A phenylalanine, set in a helical patch edged with charged side chains, marks the site on this target, a bacterial antibiotic biosynthesis monooxygenase (possibly one domain of it). The binder is a nanobody. All structures, and the effect of every sequence change, are inferred from a computer model rather than measured.

Target sequence: MIVKNVVIAEFHVLKEHVETLEEGFRNSFSDTRAYSGCISIDAYLDETASTFIVVQDWESFEHYDAYLNWRIESGLFDFFDRILVGGRKGFRVRKLKKKDV

Starting nanobody: QVQLVETGGGLVQAGGSLRLSCAASGSTSNIAVTGWFRQAPGKEREFVATIEGAFRIAYYADSVKGRFTISRDNGKNMVYLQMHSLKPEDTAIYYCAASGSSSDVTDLDKGYWGQGTQVTVSS

Structure prediction before any mutation:
């Protein structure tokens, strides 16, 4: 098993901004995939909940934290305040360890 | 702190194209939004286009949407404004501006500003 650290990010997006957030992912995911420690990133849309679920594999949660801080310094939360339901409160992250069951 | 230098202005006939460049230097790591504003003689400075840093979403004034494209060169601190289908009404001094806050992507008055580059569109 080469992937043991899963990060799930949820984006509860305003309905009028679904396409804006999708474009943001399209613009940015190549940078994310090249960032130190990123193994994979994929986005999924739950249309009925107006929610993107972004599934990520990282070499460590510390690599993910460094990546997230880099995005925050570039204005990420201000962007979220414009497009997410409840602003930045519409963004939630879960850090998951794979269990061998 | 941050210095912005515009290039690419000039004289062009209506219907023509120009590309403006903005080079940022100094303490640029915390810039959250960069963009272009313009001021015609006798008018107030107005928003043209901005691009936010997190996910590179672009915002445009209605008067330029579909004709102008803003873009950013990752890692080179360069922002470009590609202008097509230019009209005499586009004649103005074009300013590059940047801010460490993107809470209002159309108002960078408290940000950093370049000295401007003249764009003149003749009919």
């Amino acid at each position: 098993m080469i992937v043991k650290n899963v990060v799930i990010a949820e984006f509860h997006v305003l309905k009028e901004h679904v396409e804006t957030l999708e474009e943001g992912f399209r613009n940015s995911f190549s940078d994310t995939r090249a960032y130190s420690g990123c193994i994979s990133i994929d986005a999924y849309l739950d249309e009925t909940a107006s929610t993107f679920i972004v599934v990520q594999d990282w070499e460590s949660f510390e690599h993910y934290d460094a990546y997230l801080n880099w995005r925050i310094e570039s204005g990420l939360f201000d962007f979220f305040d414009r497009i997410l339901v409840g602003g930045r409160k519409g963004f939630r992250v879960r850090k998951l360890k794979k269990k061998d069951v | 702190q941050v210095q912005l230098v515009e290039t690419g202005g000039g004289l062009v006939q209506a219907g023509g194209s120009l590309r403006l460049s903005c080079a940022a230097s100094g303490s640029t790591s915390n810039i959250a939004v960069t963009g272009w504003f313009r001021q015609a003689p006798g008018k107030e400075r107005e928003f043209v286009a901005t691009i936010e840093g997190a996910f590179r979403i672009a915002y445009y004034a209605d008067s330029v949407k579909g004709r102008f494209t803003i873009s950013r060169d990752n890692g080179k601190n360069m922002v470009y404004l590609q202008m097509h289908s230019l009209k005499p009404e586009d004649t103005a001094i074009y300013y590059c501006a940047a801010s460490g806050s993107s809470s209002d992507v159309t108002d960078l008055d408290k940000g950093y500003w370049g000295q401007g580059t003249q764009v003149t569109v003749s009919s």

Numbering runs sequentially along each chain, without an antibody scheme. That phenylalanine is the target's Phe79, which the nanobody meets with its CDR2 loop, while CDR3 reaches the target's Asp78 and Arg82. Each step makes substitutions in the baseline, the best design so far, and is compared with it.

Problem: What does leucine in place of Glu52 do in the binder's CDR2?

Solution: It is predicted to impair binding. Leucine rests against the target's Phe79 just as glutamate does, but hydrogen bonds disappear elsewhere, between binder Ala54 and target Arg71 and between binder Tyr59 and target Arg82. Glutamate may help position the loop in a way that a purely hydrophobic side chain cannot, and it stays.

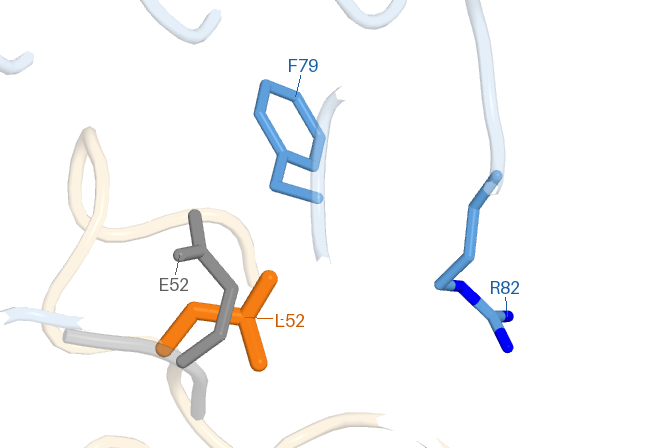
Leucine in place of Glu52 near target Phe79 and Arg82, with the old side chain gray, the new one orange and target residues blue. In every panel, a dashed line is a polar contact in that particular model; the description keeps to bonds found in a majority of the models.

Problem: How does the binder fare with alanine in place of Phe55, also in CDR2?

Solution: Computed binding goes down sharply, and the model cannot place the nanobody with confidence. The phenylalanine ring fills a largely hydrophobic pocket formed by the target's Leu21, Gly24, Phe25, Ser28, Arg71, Leu76 and Phe79. A methyl group would leave that space mostly empty, which probably removes an anchor. The baseline is unchanged.

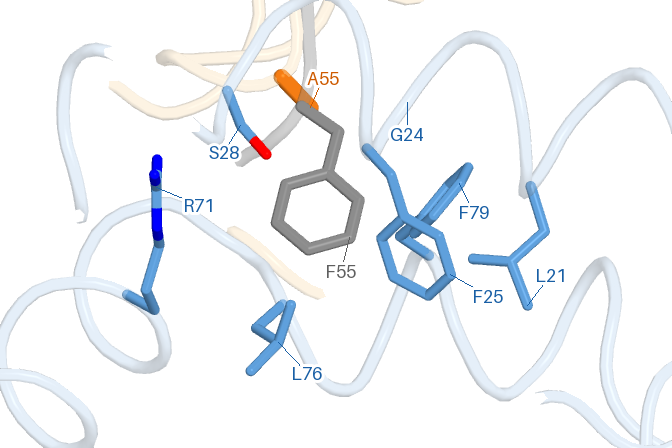
Alanine in place of Phe55, laid onto the earlier pose, among target residues including Leu21, Phe25, Leu76 and Phe79.

Problem: What about serine in place of the binder's Tyr59?

Solution: This is predicted to be very damaging, with no reliable pose emerging. Tyrosine, at the end of CDR2, hydrogen-bonds to the target's Arg82. Serine has a hydroxyl too, but lacks both the reach and the bulk of the ring, and either could matter. Tyr59 remains.

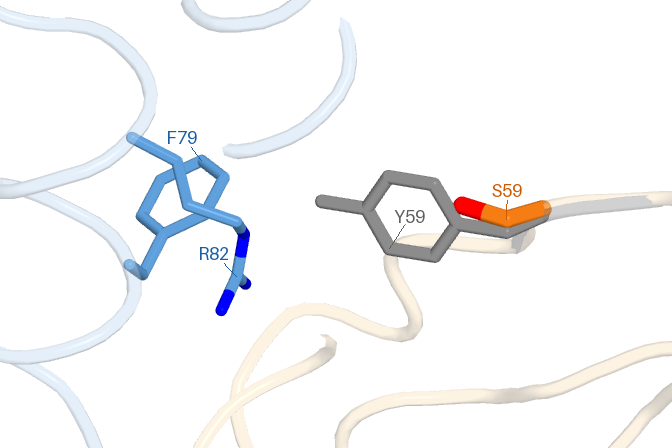
Serine in place of Tyr59, superimposed on the earlier pose beside target Phe79 and Arg82.

Problem: What follows from threonine in place of Arg56 in CDR2?

Solution: The nanobody is less likely to bind, by the model. Arginine forms a salt bridge with the target's Asp31, lies along target Asn27 and hydrogen-bonds to its backbone. Threonine keeps only the bond from its own backbone to Asn27, and binder Glu52 also slips off target Phe79. This polar rim seems to suit a long, positive side chain, so arginine is retained.

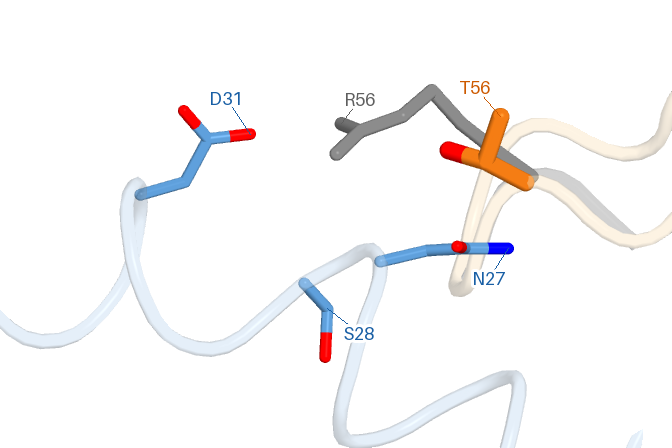
Threonine in place of Arg56, with target Asn27, Ser28 and Asp31.

Problem: Next along the loop, what is the effect of valine in place of Ile57?

Solution: It is predicted to be advantageous, and becomes the baseline. Isoleucine touches the target's Thr20, Glu23, Gly24 and Phe79, whereas valine keeps just Thr20 and Phe79. Elsewhere, binder Ala32 and Ser101 gain contact with target Asp78, the latter by a hydrogen bond, and binder Ala54 settles against target Ser74. The smaller side chain may let the nanobody seat differently. Binder Tyr59 loses its bond to target Arg82, so that bond alone is unlikely to explain the tyrosine's value.

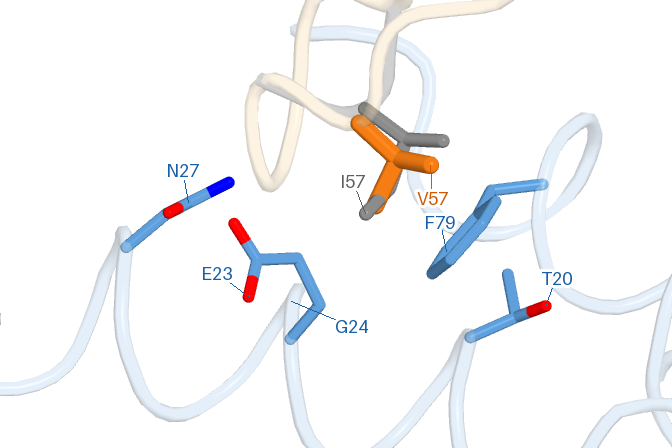
Valine in place of Ile57, with target Thr20, Glu23, Gly24, Asn27 and Phe79.

Problem: In CDR3, how does lysine in place of Ser103 fare?

Solution: Computed binding goes up, and the lysine is carried forward. Old and new side chains alike only graze the target's Arg82, so the contacts do not explain the gain. A distant attraction to acidic target residues such as Asp78 is one possibility.

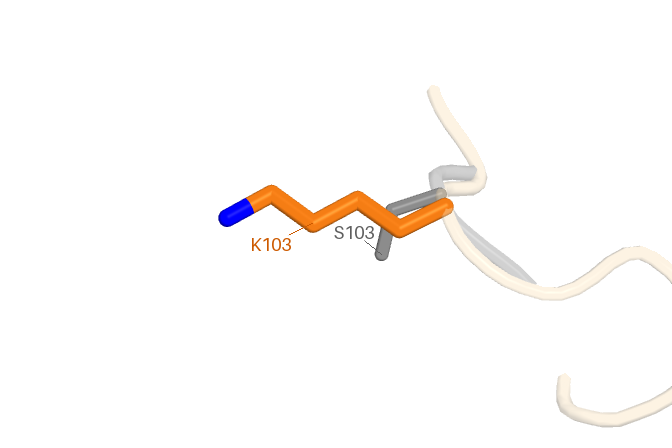
Lysine in place of Ser103, with no target residue near enough to be drawn.

Problem: What happens with tyrosine in place of Phe55 in CDR2, together with alanine in place of Ser102 in CDR3?

Solution: The pair is predicted to improve binding, and both join the baseline. Tyrosine fills the same target pocket as phenylalanine and keeps the backbone hydrogen bond to target Asn27. Alanine preserves the bonds to target Asp78 and Arg82, which come from the backbone and need no serine hydroxyl. With contacts unchanged, this step cannot say which substitution helps.

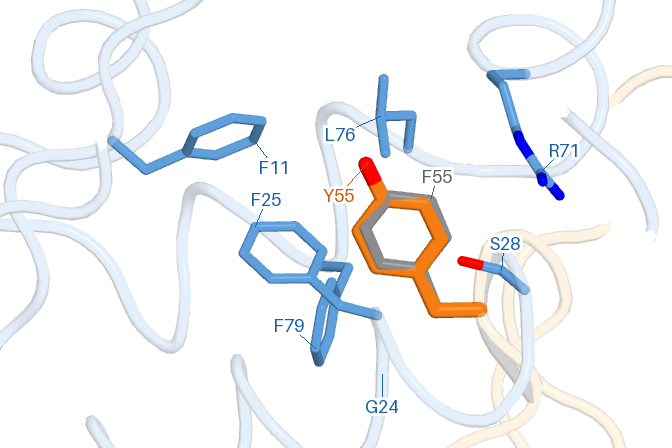
Tyrosine in place of Phe55, among target residues including Phe11, Phe25, Ser28, Arg71 and Phe79.

Problem: What comes of arginine in place of Val57 plus glutamate in place of Tyr59?

Solution: By the model, this variant is far less likely to bind, and its pose is uncertain. In the baseline, binder Val57 leans on the target's Phe79, while Tyr59 brushes target Thr20 and Phe79. Bringing charges to this hydrophobic surface is probably costly, though neither substitution can be blamed alone. Both are dropped.

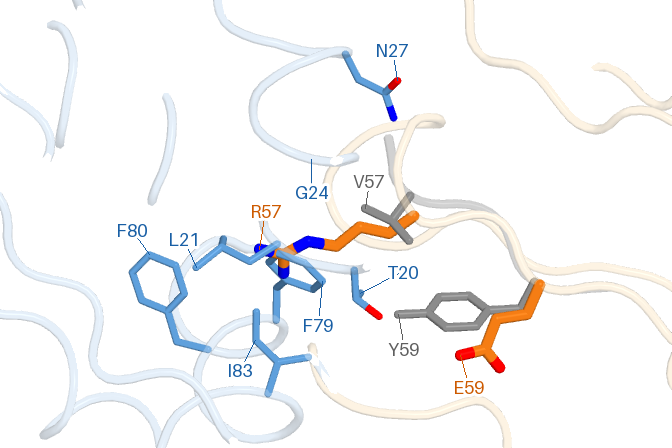
Arginine in place of Val57 and glutamate in place of Tyr59, laid onto the earlier pose near target Thr20, Phe79, Phe80 and Ile83.

Problem: How does the binder respond to valine in place of Glu52 with aspartate in place of Lys103?

Solution: Computed binding falls steeply, and no dependable complex is found. Glu52 lies against the target's Phe79, and valine, like leucine earlier, removes its carboxylate. Aspartate reverses the charge at a position that hardly reaches target Arg82. Either or both could be responsible, and the baseline stands.

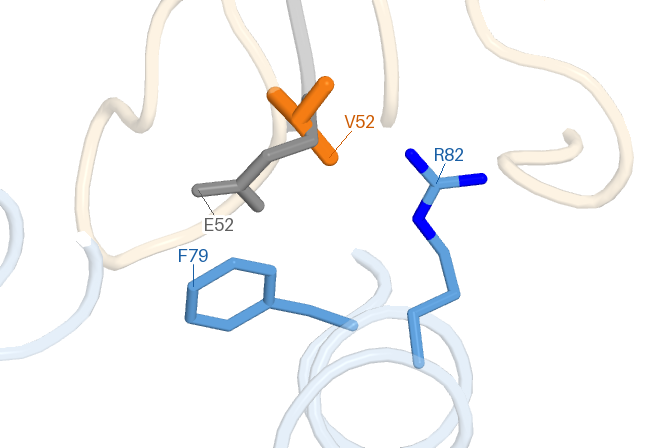
Valine in place of Glu52, beside target Phe79 and Arg82.

Problem: What does threonine in place of Val105 do in CDR3?

Solution: It is predicted to impair binding severely. Valine packs against the target's Arg82, whereas threonine, similar in shape but polar, scarcely touches it. Binder Ala32 also leaves target Asp78, although binder Tyr59 regains its bond to Arg82. An arginine has a hydrocarbon stem as well as a charge, which may be why a nonpolar neighbor suits it. Valine is kept.

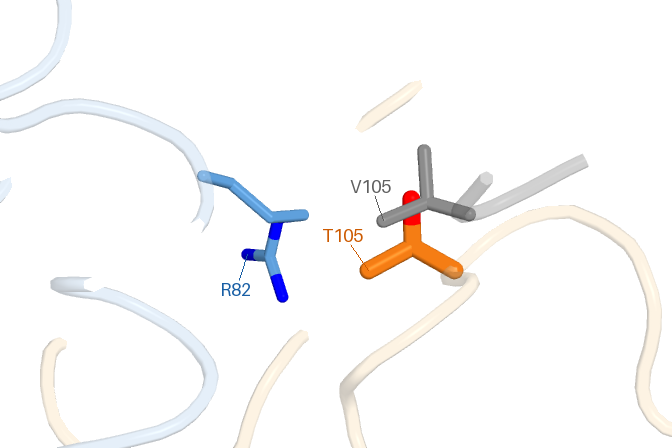
Threonine in place of Val105, next to target Arg82.

Problem: What is the effect of phenylalanine in place of Tyr55, with the rest of the baseline intact?

Solution: The reversal is predicted to be highly damaging, so tyrosine stays. The ring touches the same target residues, while binder Ala32 loses target Asp78 and binder Tyr59 bonds to target Arg82 again. This isolates the tyrosine hydroxyl as valuable in the current design. No hydrogen bond to it is seen, however, so the reason remains unclear.

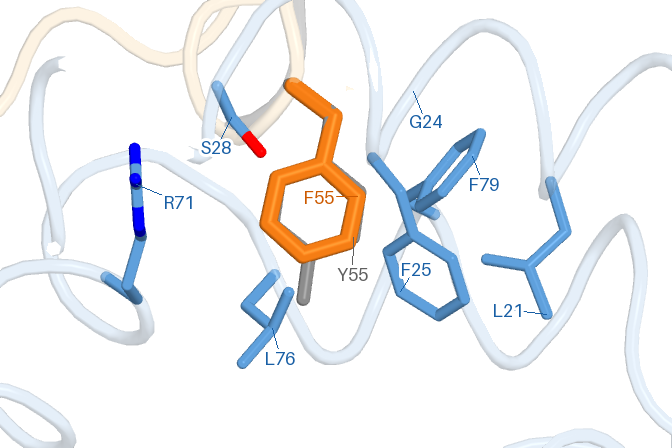
Phenylalanine in place of Tyr55, with target Leu21, Gly24, Phe25, Ser28, Arg71, Leu76 and Phe79.

Problem: What about histidine in place of Asn30 in CDR1, along with threonine in place of Gly100 in CDR3?

Solution: Computed binding goes down, and neither is adopted. Histidine makes fuller contact with the target's Glu73 than asparagine does, but threonine loses glycine's faint touch on target Asp78. Binder Lys103 now meets Asp78 and Tyr59 bonds to target Arg82, while Ala32 and Val105 lose their packing on those same residues. The new contacts apparently do not make up for the old.

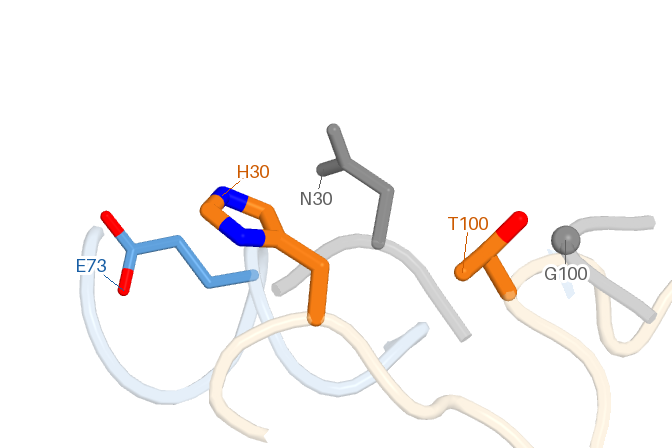
Histidine in place of Asn30 and threonine in place of Gly100, with target Glu73.

Problem: Within CDR1, what results from asparagine in place of Ser29 and serine in place of Val33?

Solution: The model makes this nanobody less likely to bind, leaving the baseline as it is. Position 29 still only skims the target's Glu73, and position 33 loses its light contact with target Asp78 and Arg82. Binder Ala32, Val105, Lys103 and Tyr59 trade contacts as in the previous step. Even relief of a like-charge approach between binder Arg56 and target Arg71 does not compensate. These peripheral residues may help shape the loops.

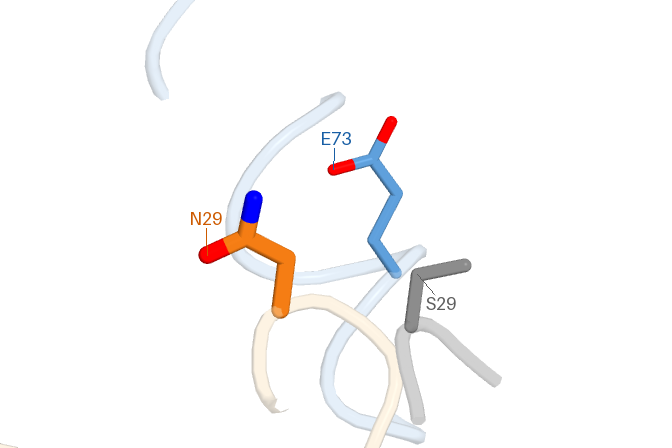
Asparagine in place of Ser29, near target Glu73.

Problem: How does proline in place of Ala102 affect the binder?

Solution: It is predicted to be damaging. Alanine's backbone hydrogen-bonds to the target's Asp78 and Arg82, but proline makes only glancing contact with them. Proline has no backbone NH to donate and restricts the loop's shape, which plausibly accounts for the loss. Alanine remains.

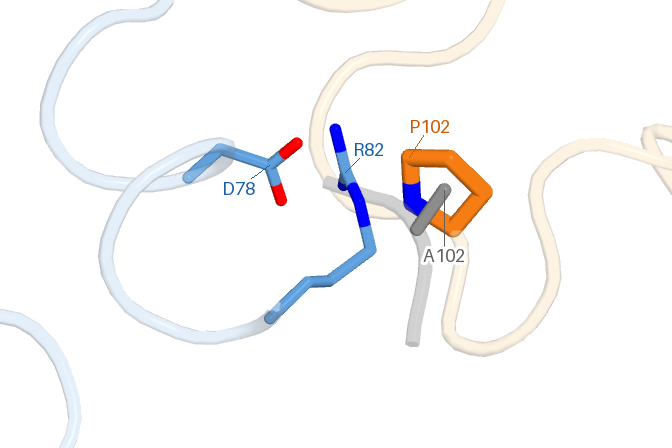
Proline in place of Ala102, facing target Asp78 and Arg82.

Problem: Back in CDR2, what does lysine in place of Ala54 bring?

Solution: Computed binding drops heavily, and the model settles on no convincing pose. Alanine sits against the target's Leu76, with its backbone bonded to target Arg71 and the backbone of Ser74. A long, positive side chain probably crowds this close fit and may repel Arg71. The substitution is discarded.

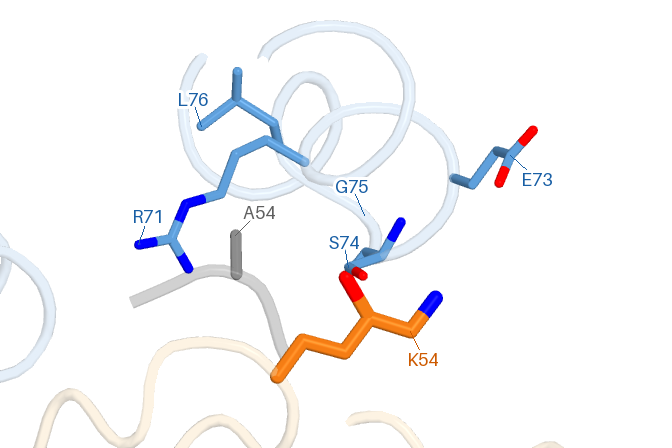
Lysine in place of Ala54, with target Arg71, Glu73, Ser74, Gly75 and Leu76.

Problem: What happens with threonine in place of Ala32 in CDR1 and serine in place of Ala102 in CDR3?

Solution: Together they are predicted to impair binding, so both alanines stay. Threonine lies on the target's Ser74 and Gly75, giving up alanine's contact with target Asp78. Serine keeps the backbone bonds to Asp78 and target Arg82 and adds another hydrogen bond to Asp78, while binder Tyr59 bonds to Arg82. Extra hydrogen bonds do not ensure a better prediction. The shift at position 32 may be the cost, but it is not tested alone.

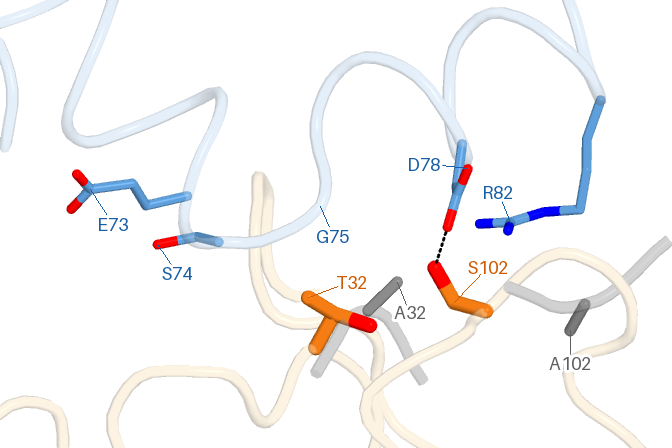
Serine in place of Ala102 and threonine in place of Ala32, with target Glu73, Ser74, Gly75, Asp78 and Arg82.

The best design overall carries tyrosine in place of Phe55, valine in place of Ile57, alanine in place of Ser102 and lysine in place of Ser103. It has a confidently modelled interface and is far more likely to bind than the starting nanobody, by the model.

Final nanobody: QVQLVETGGGLVQAGGSLRLSCAASGSTSNIAVTGWFRQAPGKEREFVATIEGAYRVAYYADSVKGRFTISRDNGKNMVYLQMHSLKPEDTAIYYCAASGSAKDVTDLDKGYWGQGTQVTVSS

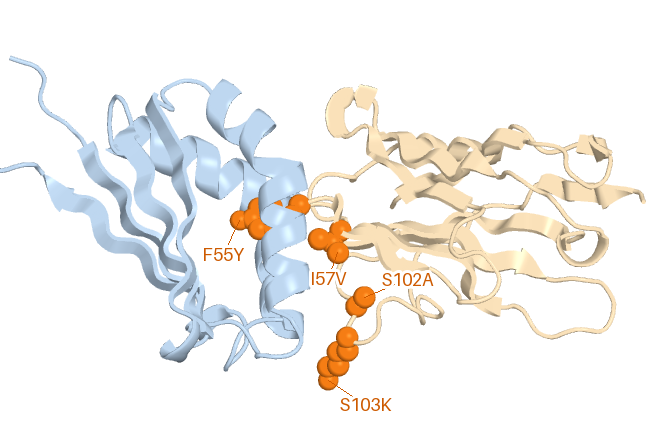
The whole final complex, with the target pale blue, the binder pale orange and the side chains that differ from the start as orange spheres.

For this target, the predictions favor an aromatic anchor at binder position 55, preferably tyrosine, in the pocket lined by target Leu21, Phe25, Leu76 and Phe79. Around it they favor a small Ala54 against target Leu76, Arg56 reaching target Asp31, a compact Val57 and Glu52 on target Phe79, and tyrosine kept at 59. At the target's Asp78 and Arg82, they favor a binder backbone free to hydrogen-bond at 102, nonpolar packing from Ala32 and Val105, and lysine nearby at 103. They weigh against shrinking the anchor or Tyr59, lysine at 54, leucine at 52, threonine at 56 or 105, proline at 102, and charging 57 and 59 together.